Interviewer: The target is a NifU family protein from Trebonia: MQDIASMLAADGYNLAVEELGHRVALTVSPGPEACEDCLVPKDVFRGIAAHQLGIEGDLIDITYPADLPGYQGSTH

The starting antibody Fv, numbered sequentially along each chain, is: VH: QVQLVQSGAEVKKPGASVKVSCKASGYTSTNLYMHWVRQAPGQGLEWMGEIRIRYGTTNYNEKFNTRVTMTRDTSTSTVYMELSSLRSEDTAVYYCVLQLGAFGDRDLIYWGQGTTVTVSS VL: DIQLTQSPSFLSASVGDRVTITCSASTSVIFLEWYQQKPGKAPKLLIYTASYLASGVPSRFSGSGSGTEFTLTISSLQPEDFATYYCHQSYLSSSTFGQGTKLEIK

Predicted structure:
């Protein structure tokens, strides 16, 4: 997951990884220079994350910036 | 629609330099990478390096590191690739390739039309 | 750096055939693309991230694989599919193409 986090950081996003029992929660949050068009679709990210984590994709919960309450951050 | 328009064909002698331009338009993303890829006649595709357009920072294939320079001019939305100390094996078609983001949607990769560079004595 | 080896380098097939091309990476890769190239043209993206079909690409093209082994499949070969095919990987600060697979009419 470190390589994925580094790529997201280059695009202006923070990746938070949280283990919740047998599930993993991945939260992608935007920083000041986040590239709005730079995120892959969730299904693509889920496939990549499942392979990297060695777990079933349906055990992975993904939160993108648009899912966050009150998201109005700059996307420029 | 994203468009990449490259400068015209060049004929050069061994030892000279060539500077190929790539003008990009129609994009809205702020974190763009321009790659350069070449293809010698009858050969495969060879990645030469990249420039991060926002900051002008570069990453070159080690094979070309001592001879290639990539720059950008933000006022004209143009990226340049300069290859020095040309040899006959540098005869190729040179492509610029625009990529959105480091972890971005790979369906958003765009290729220029190619620039033929011929190196002959 | 990451090496991509395609197999076969050359393939002869007939219209209607099912065609499979493989790409082996020297280490695990995250992004694996497949390109189609016809003479005198820039490469055209077919598949991104191993298995996702690019916009406007016919559904007879599919990709599979992960880690170090990847496959491009054409389910029923059409006359316009005779071309050279390349796999490509990009990773943080490097990019690599396979050596290519030329698909010719039998």

Designer: Every structure and effect on binding here comes from computation, not experiment.

Interviewer: Is a mutant with L to P at VH position 100 and S to Y at VL position 90 worth synthesizing for tighter binding?

Designer: Yes, the predicted gain is large, and it becomes the baseline. Neither position makes a firm contact before or after. Nearby, though, VH F103 gains a backbone hydrogen bond with target V40, and VH D105 settles against target P41. Proline may help shape the CDR-H3 loop, but the two edits can't be separated.

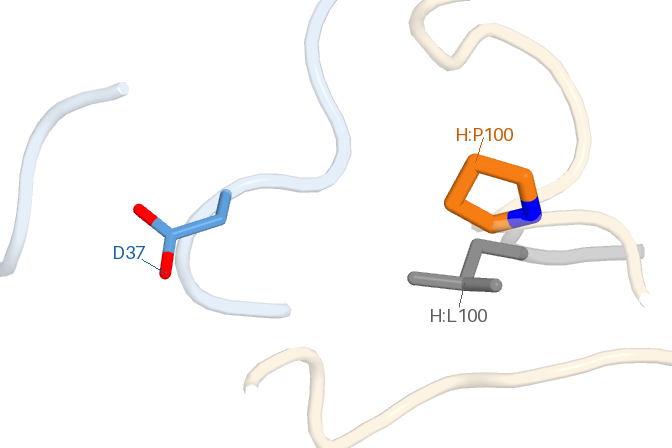
L to P at VH position 100 near target D37, with the old side chain gray, the new one orange and the target blue. Each close-up shows one of several predicted models, with close polar atoms joined by dashes; the description keeps to bonds found in a majority of the models.

Interviewer: I'm worried about N to T at VH position 31 with R to Y at VH position 54. Should I be?

Designer: Yes, binding is predicted to worsen. N31 hydrogen-bonds to target D11, whereas threonine only rests against it. Y54 drops arginine's bond to the backbone of target E33. VH F103 and G104 also lose their backbone bonds to target V40 and C38.

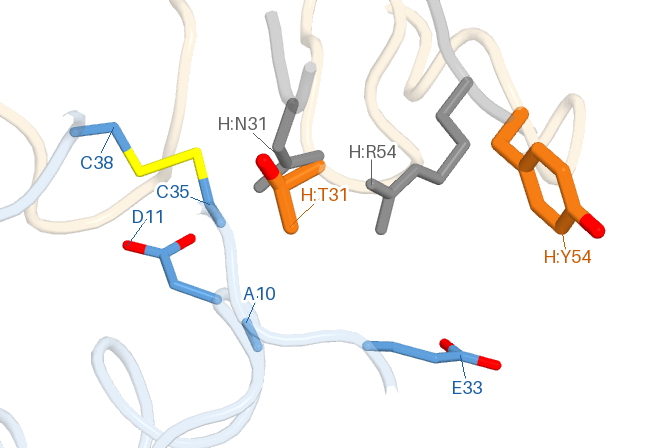
N to T at VH position 31 and R to Y at VH position 54, with target D11, E33 and C35.

Interviewer: Quick check on S to A at VH position 29 plus Y to K at VL position 91: gain, loss or wash?

Designer: A predicted gain, so both edits join the baseline. Position 29 only grazes the target either way. At 91, tyrosine's hydrogen bond to target D3 becomes a salt bridge. Pairing opposite charges is the likelier explanation, though it isn't tested alone.

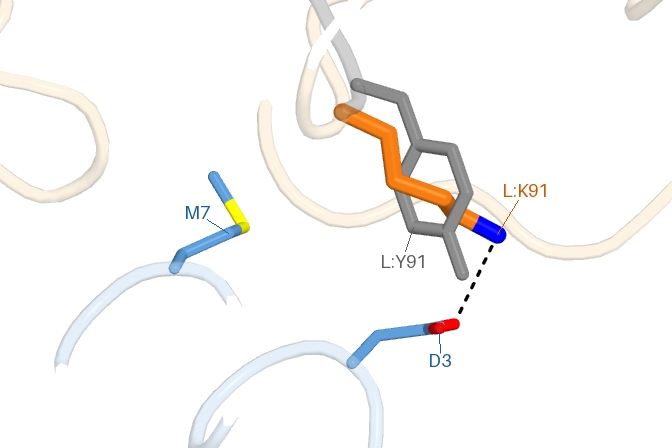
Y to K at VL position 91, with target D3 and M7.

Interviewer: Would you make G to F at VH position 104 with D to Y at VH position 105?

Designer: No, it is expected to bind far worse. Y105 still lies against target P41, but F104 loses glycine's backbone bond with target C38, and VH F103 loses its bond with target V40. Bulky rings probably disturb the close fit between the backbones.

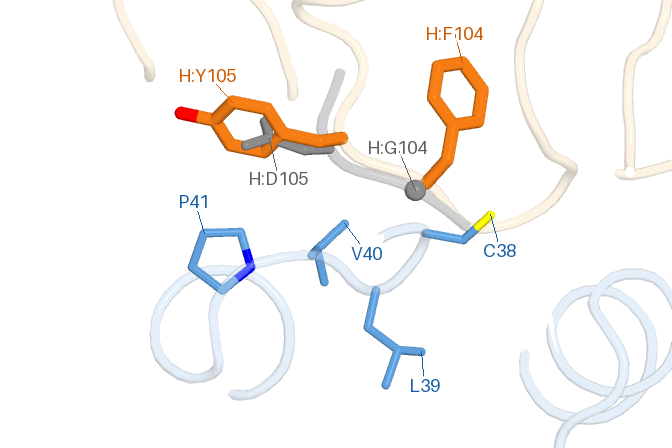
G to F at VH position 104 and D to Y at VH position 105, beside target C38 through P41.

Interviewer: Could Y to P at VH position 55 and A to S at VH position 102 wreck binding?

Designer: No, predicted binding stays about the same, and the baseline stands. Proline gives up tyrosine's hydrogen bond to target E33. Serine keeps alanine's contacts with target M7 and D11 and adds a bond to the M7 backbone. The changes may offset each other, or both may matter little.

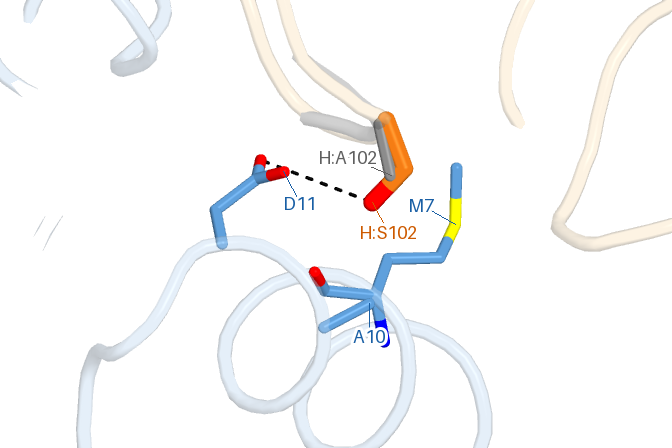
A to S at VH position 102, with target M7, A10 and D11.

Interviewer: F to M at VH position 103 and Y to F at VL position 90: gain, loss or wash?

Designer: A large predicted loss. F103 nestles among target I4, M7, L8, V40, F45 and I48. Methionine loses V40 and I48, along with the backbone bond to V40. Position 90, by now touching target M7, does so with either ring. That points to a flexible chain filling the hydrophobic pocket less well than phenylalanine.

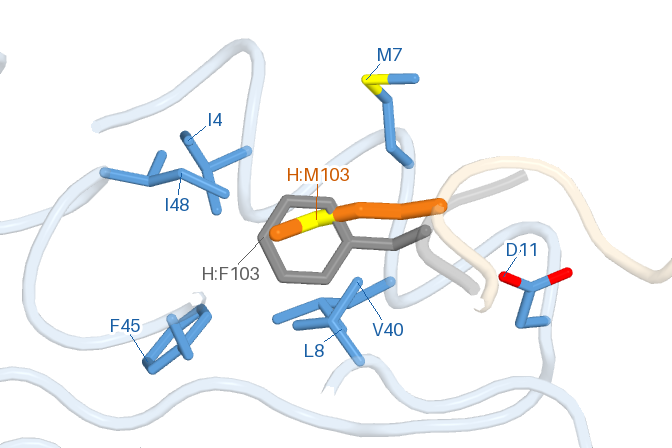
F to M at VH position 103, among target I4, M7, L8, V40, F45 and I48.

Interviewer: Is R to G at VH position 54 with D to R at VH position 105 worth making?

Designer: Probably not; modelled binding looks unchanged, so I keep the baseline. Glycine loses arginine's salt bridge and hydrogen bond with target E33, while R105 leans on target P41 as aspartate does. Unless the edits compensate, neither the E33 contact nor the negative charge at 105 seems essential.

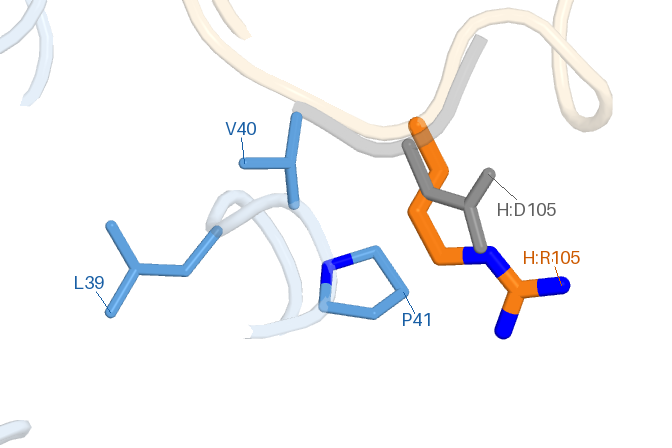
D to R at VH position 105, with target L39, V40 and P41.

Interviewer: Should I worry about R to M at VH position 52 and G to Y at VH position 104?

Designer: Yes, predicted binding falls sharply. Methionine can't replace arginine's hydrogen bond to the backbone of target A10. Y104 reaches target D11 and Y13 but gives up the backbone bond with C38. VH T28 and N31 lose their hydrogen bonds too, so the new contacts seem to cost established ones.

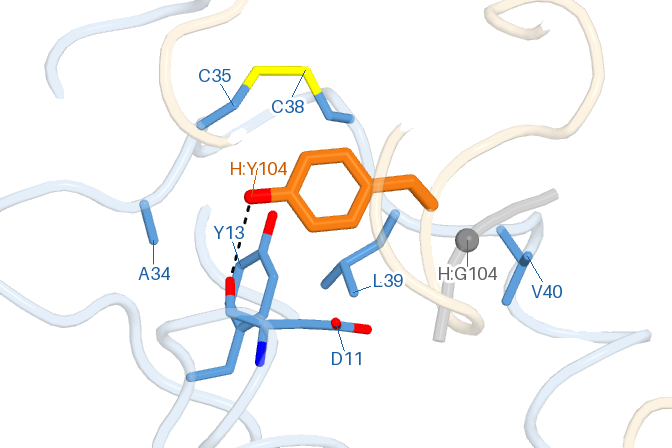
G to Y at VH position 104, with target D11, Y13 and C38.

Interviewer: What's the verdict on G to N at VH position 104 with Y to F at VL position 52?

Designer: A large loss is predicted. Even the smaller asparagine forfeits the backbone bond with target C38. F52 still touches target V44, but without a hydroxyl it can't hydrogen-bond to the backbone of target D43. Either loss could contribute.

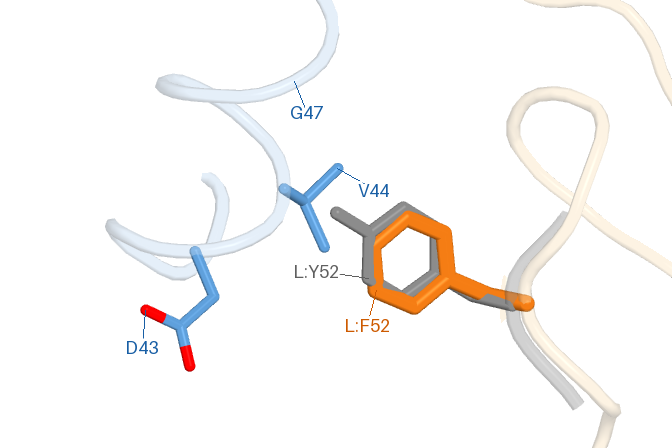
Y to F at VL position 52, with target D43, V44 and G47.

Interviewer: Does F to Q at VH position 103 with S to A at VL position 28 merit synthesis?

Designer: No, it is predicted to be far worse, and its placement on the target is too uncertain to read contacts from. S28 only brushes target H51 and Q52 in the baseline, so I suspect the swap of a buried aromatic ring for a polar amide at 103.

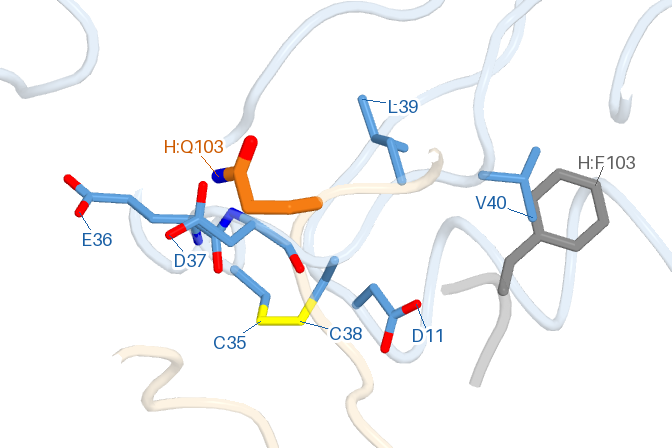
F to Q at VH position 103, overlaid on the baseline's pose, with target D11 and C35 through V40.

Interviewer: I'm uneasy about D to L at VH position 105 and I to M at VL position 30. Should I be?

Designer: Yes, binding is expected to weaken greatly. Leucine shifts from target P41 to V40, and methionine keeps isoleucine's contact with target D3 but loses M7. The backbone bonds from VH F103 and G104 to target D11, V40 and C38 disappear, suggesting that CDR-H3 is unseated.

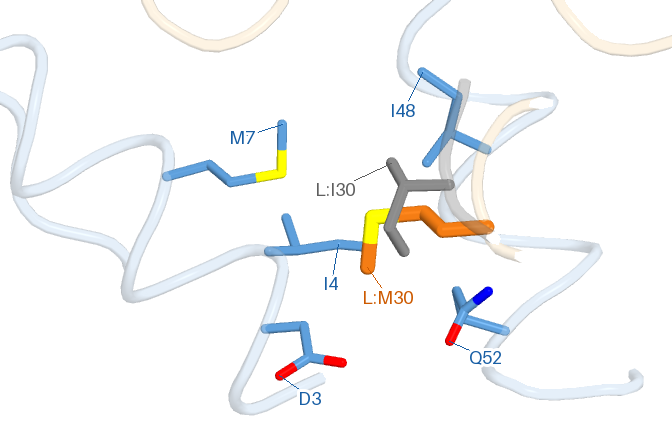
I to M at VL position 30, with target D3, I4, M7, I48 and Q52.

Interviewer: T to H at VH position 30 plus G to M at VH position 104: gain, loss or wash?

Designer: A predicted loss. Histidine drops threonine's hydrogen bond to the backbone of target E36. Methionine touches target C38 but lacks the backbone bond. Every replacement for G104 loses that bond, which suggests the loop needs glycine's small size or backbone freedom, though each comes with a second edit.

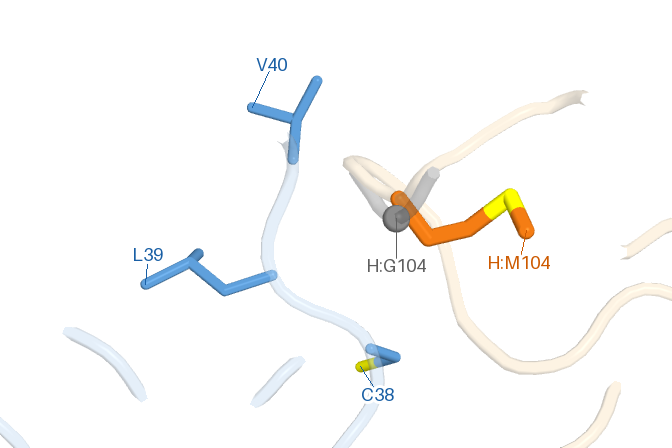
G to M at VH position 104, with target C38, L39 and V40.

Interviewer: Is L to K at VH position 108 with T to A at VL position 49 worth synthesizing?

Designer: Yes, binding is predicted to improve, and this becomes the baseline. Position 108 has no lasting target contact either way. Alanine keeps threonine's contact with target I48 and releases V44, which VL Y48 picks up. VL I30 also reaches target I4, and VH T30 gains a backbone bond with target E36. A smaller side chain may let the surfaces settle, but the contacts don't show which edit helps.

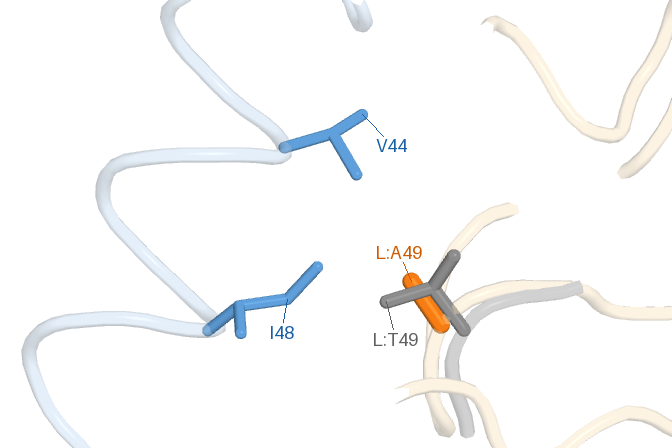
T to A at VL position 49, with target V44 and I48.

Interviewer: Might D to P at VH position 105 and Y to W at VL position 90 hurt binding?

Designer: Yes, the prediction is weaker binding. Proline trades target P41 for C38, and tryptophan only skims target M7, which tyrosine sits against. VH F103 loses target I48 as well. New hydrogen bonds from VL to target H51 apparently don't make up for it.

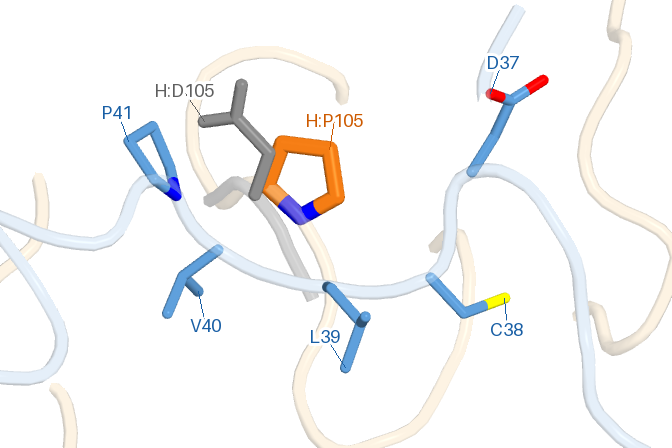
D to P at VH position 105, beside target D37 through P41.

Interviewer: Quick check on R to Q at VH position 54 with F to L at VL position 31?

Designer: A predicted loss. Glutamine loses the bond to the backbone of target E33, and leucine hardly reaches target M7 and I48, which phenylalanine covers. VH T30 and F103 also lose bonds to target E36 and V40. Since an earlier mutant tolerates glycine at 54, the missing ring is the stronger suspect.

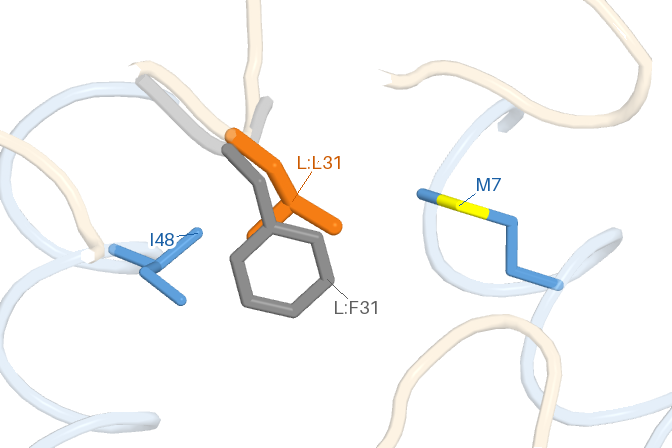
F to L at VL position 31, with target M7 and I48.

Interviewer: Which design comes out best overall?

Designer: The baseline with A29, P100 and K108 in VH and A49, Y90 and K91 in VL. It is predicted to bind far better than the start, with a confidently modelled interface: VH: QVQLVQSGAEVKKPGASVKVSCKASGYTATNLYMHWVRQAPGQGLEWMGEIRIRYGTTNYNEKFNTRVTMTRDTSTSTVYMELSSLRSEDTAVYYCVLQPGAFGDRDKIYWGQGTTVTVSS VL: DIQLTQSPSFLSASVGDRVTITCSASTSVIFLEWYQQKPGKAPKLLIYAASYLASGVPSRFSGSGSGTEFTLTISSLQPEDFATYYCHQYKLSSSTFGQGTKLEIK

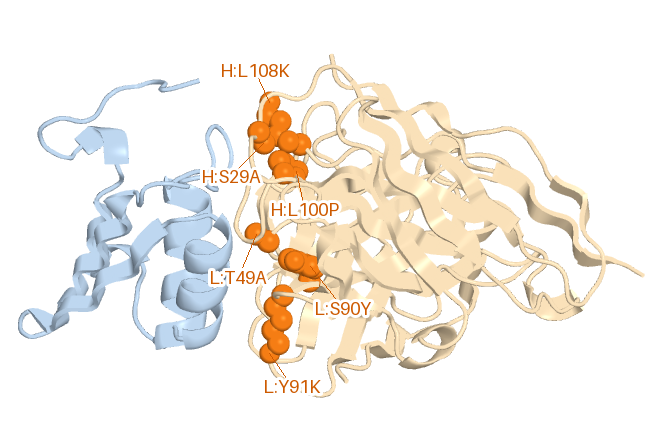
The final complex, with the target pale blue, the binder pale orange and side chains that differ from the start as orange spheres.

Interviewer: So what does this target want from a binder?

Designer: The predictions favor phenylalanine at VH 103, filling the hydrophobic pocket, and glycine at VH 104, with their backbones bonded to target D11, V40 and C38. Around them, they favor hydrogen-bonding side chains at VH T30, N31 and R52, facing target E36, D11 and A10. Proline at VH 100 and lysine at VH 108 may help indirectly.

In VL, they favor hydrophobic I30, F31 and Y90 against target M7, a small residue at 49 beside target I48, tyrosine at 52 for the D43 backbone, and a positive charge at 91 opposite target D3.

They argue against losing the ring at VH 103 or VL 31, adding a side chain at VH 104, and placing tyrosine, leucine or proline at VH 105. The contacts with target E33 look more negotiable. Because the edits all come in pairs, each single-position preference remains an inference.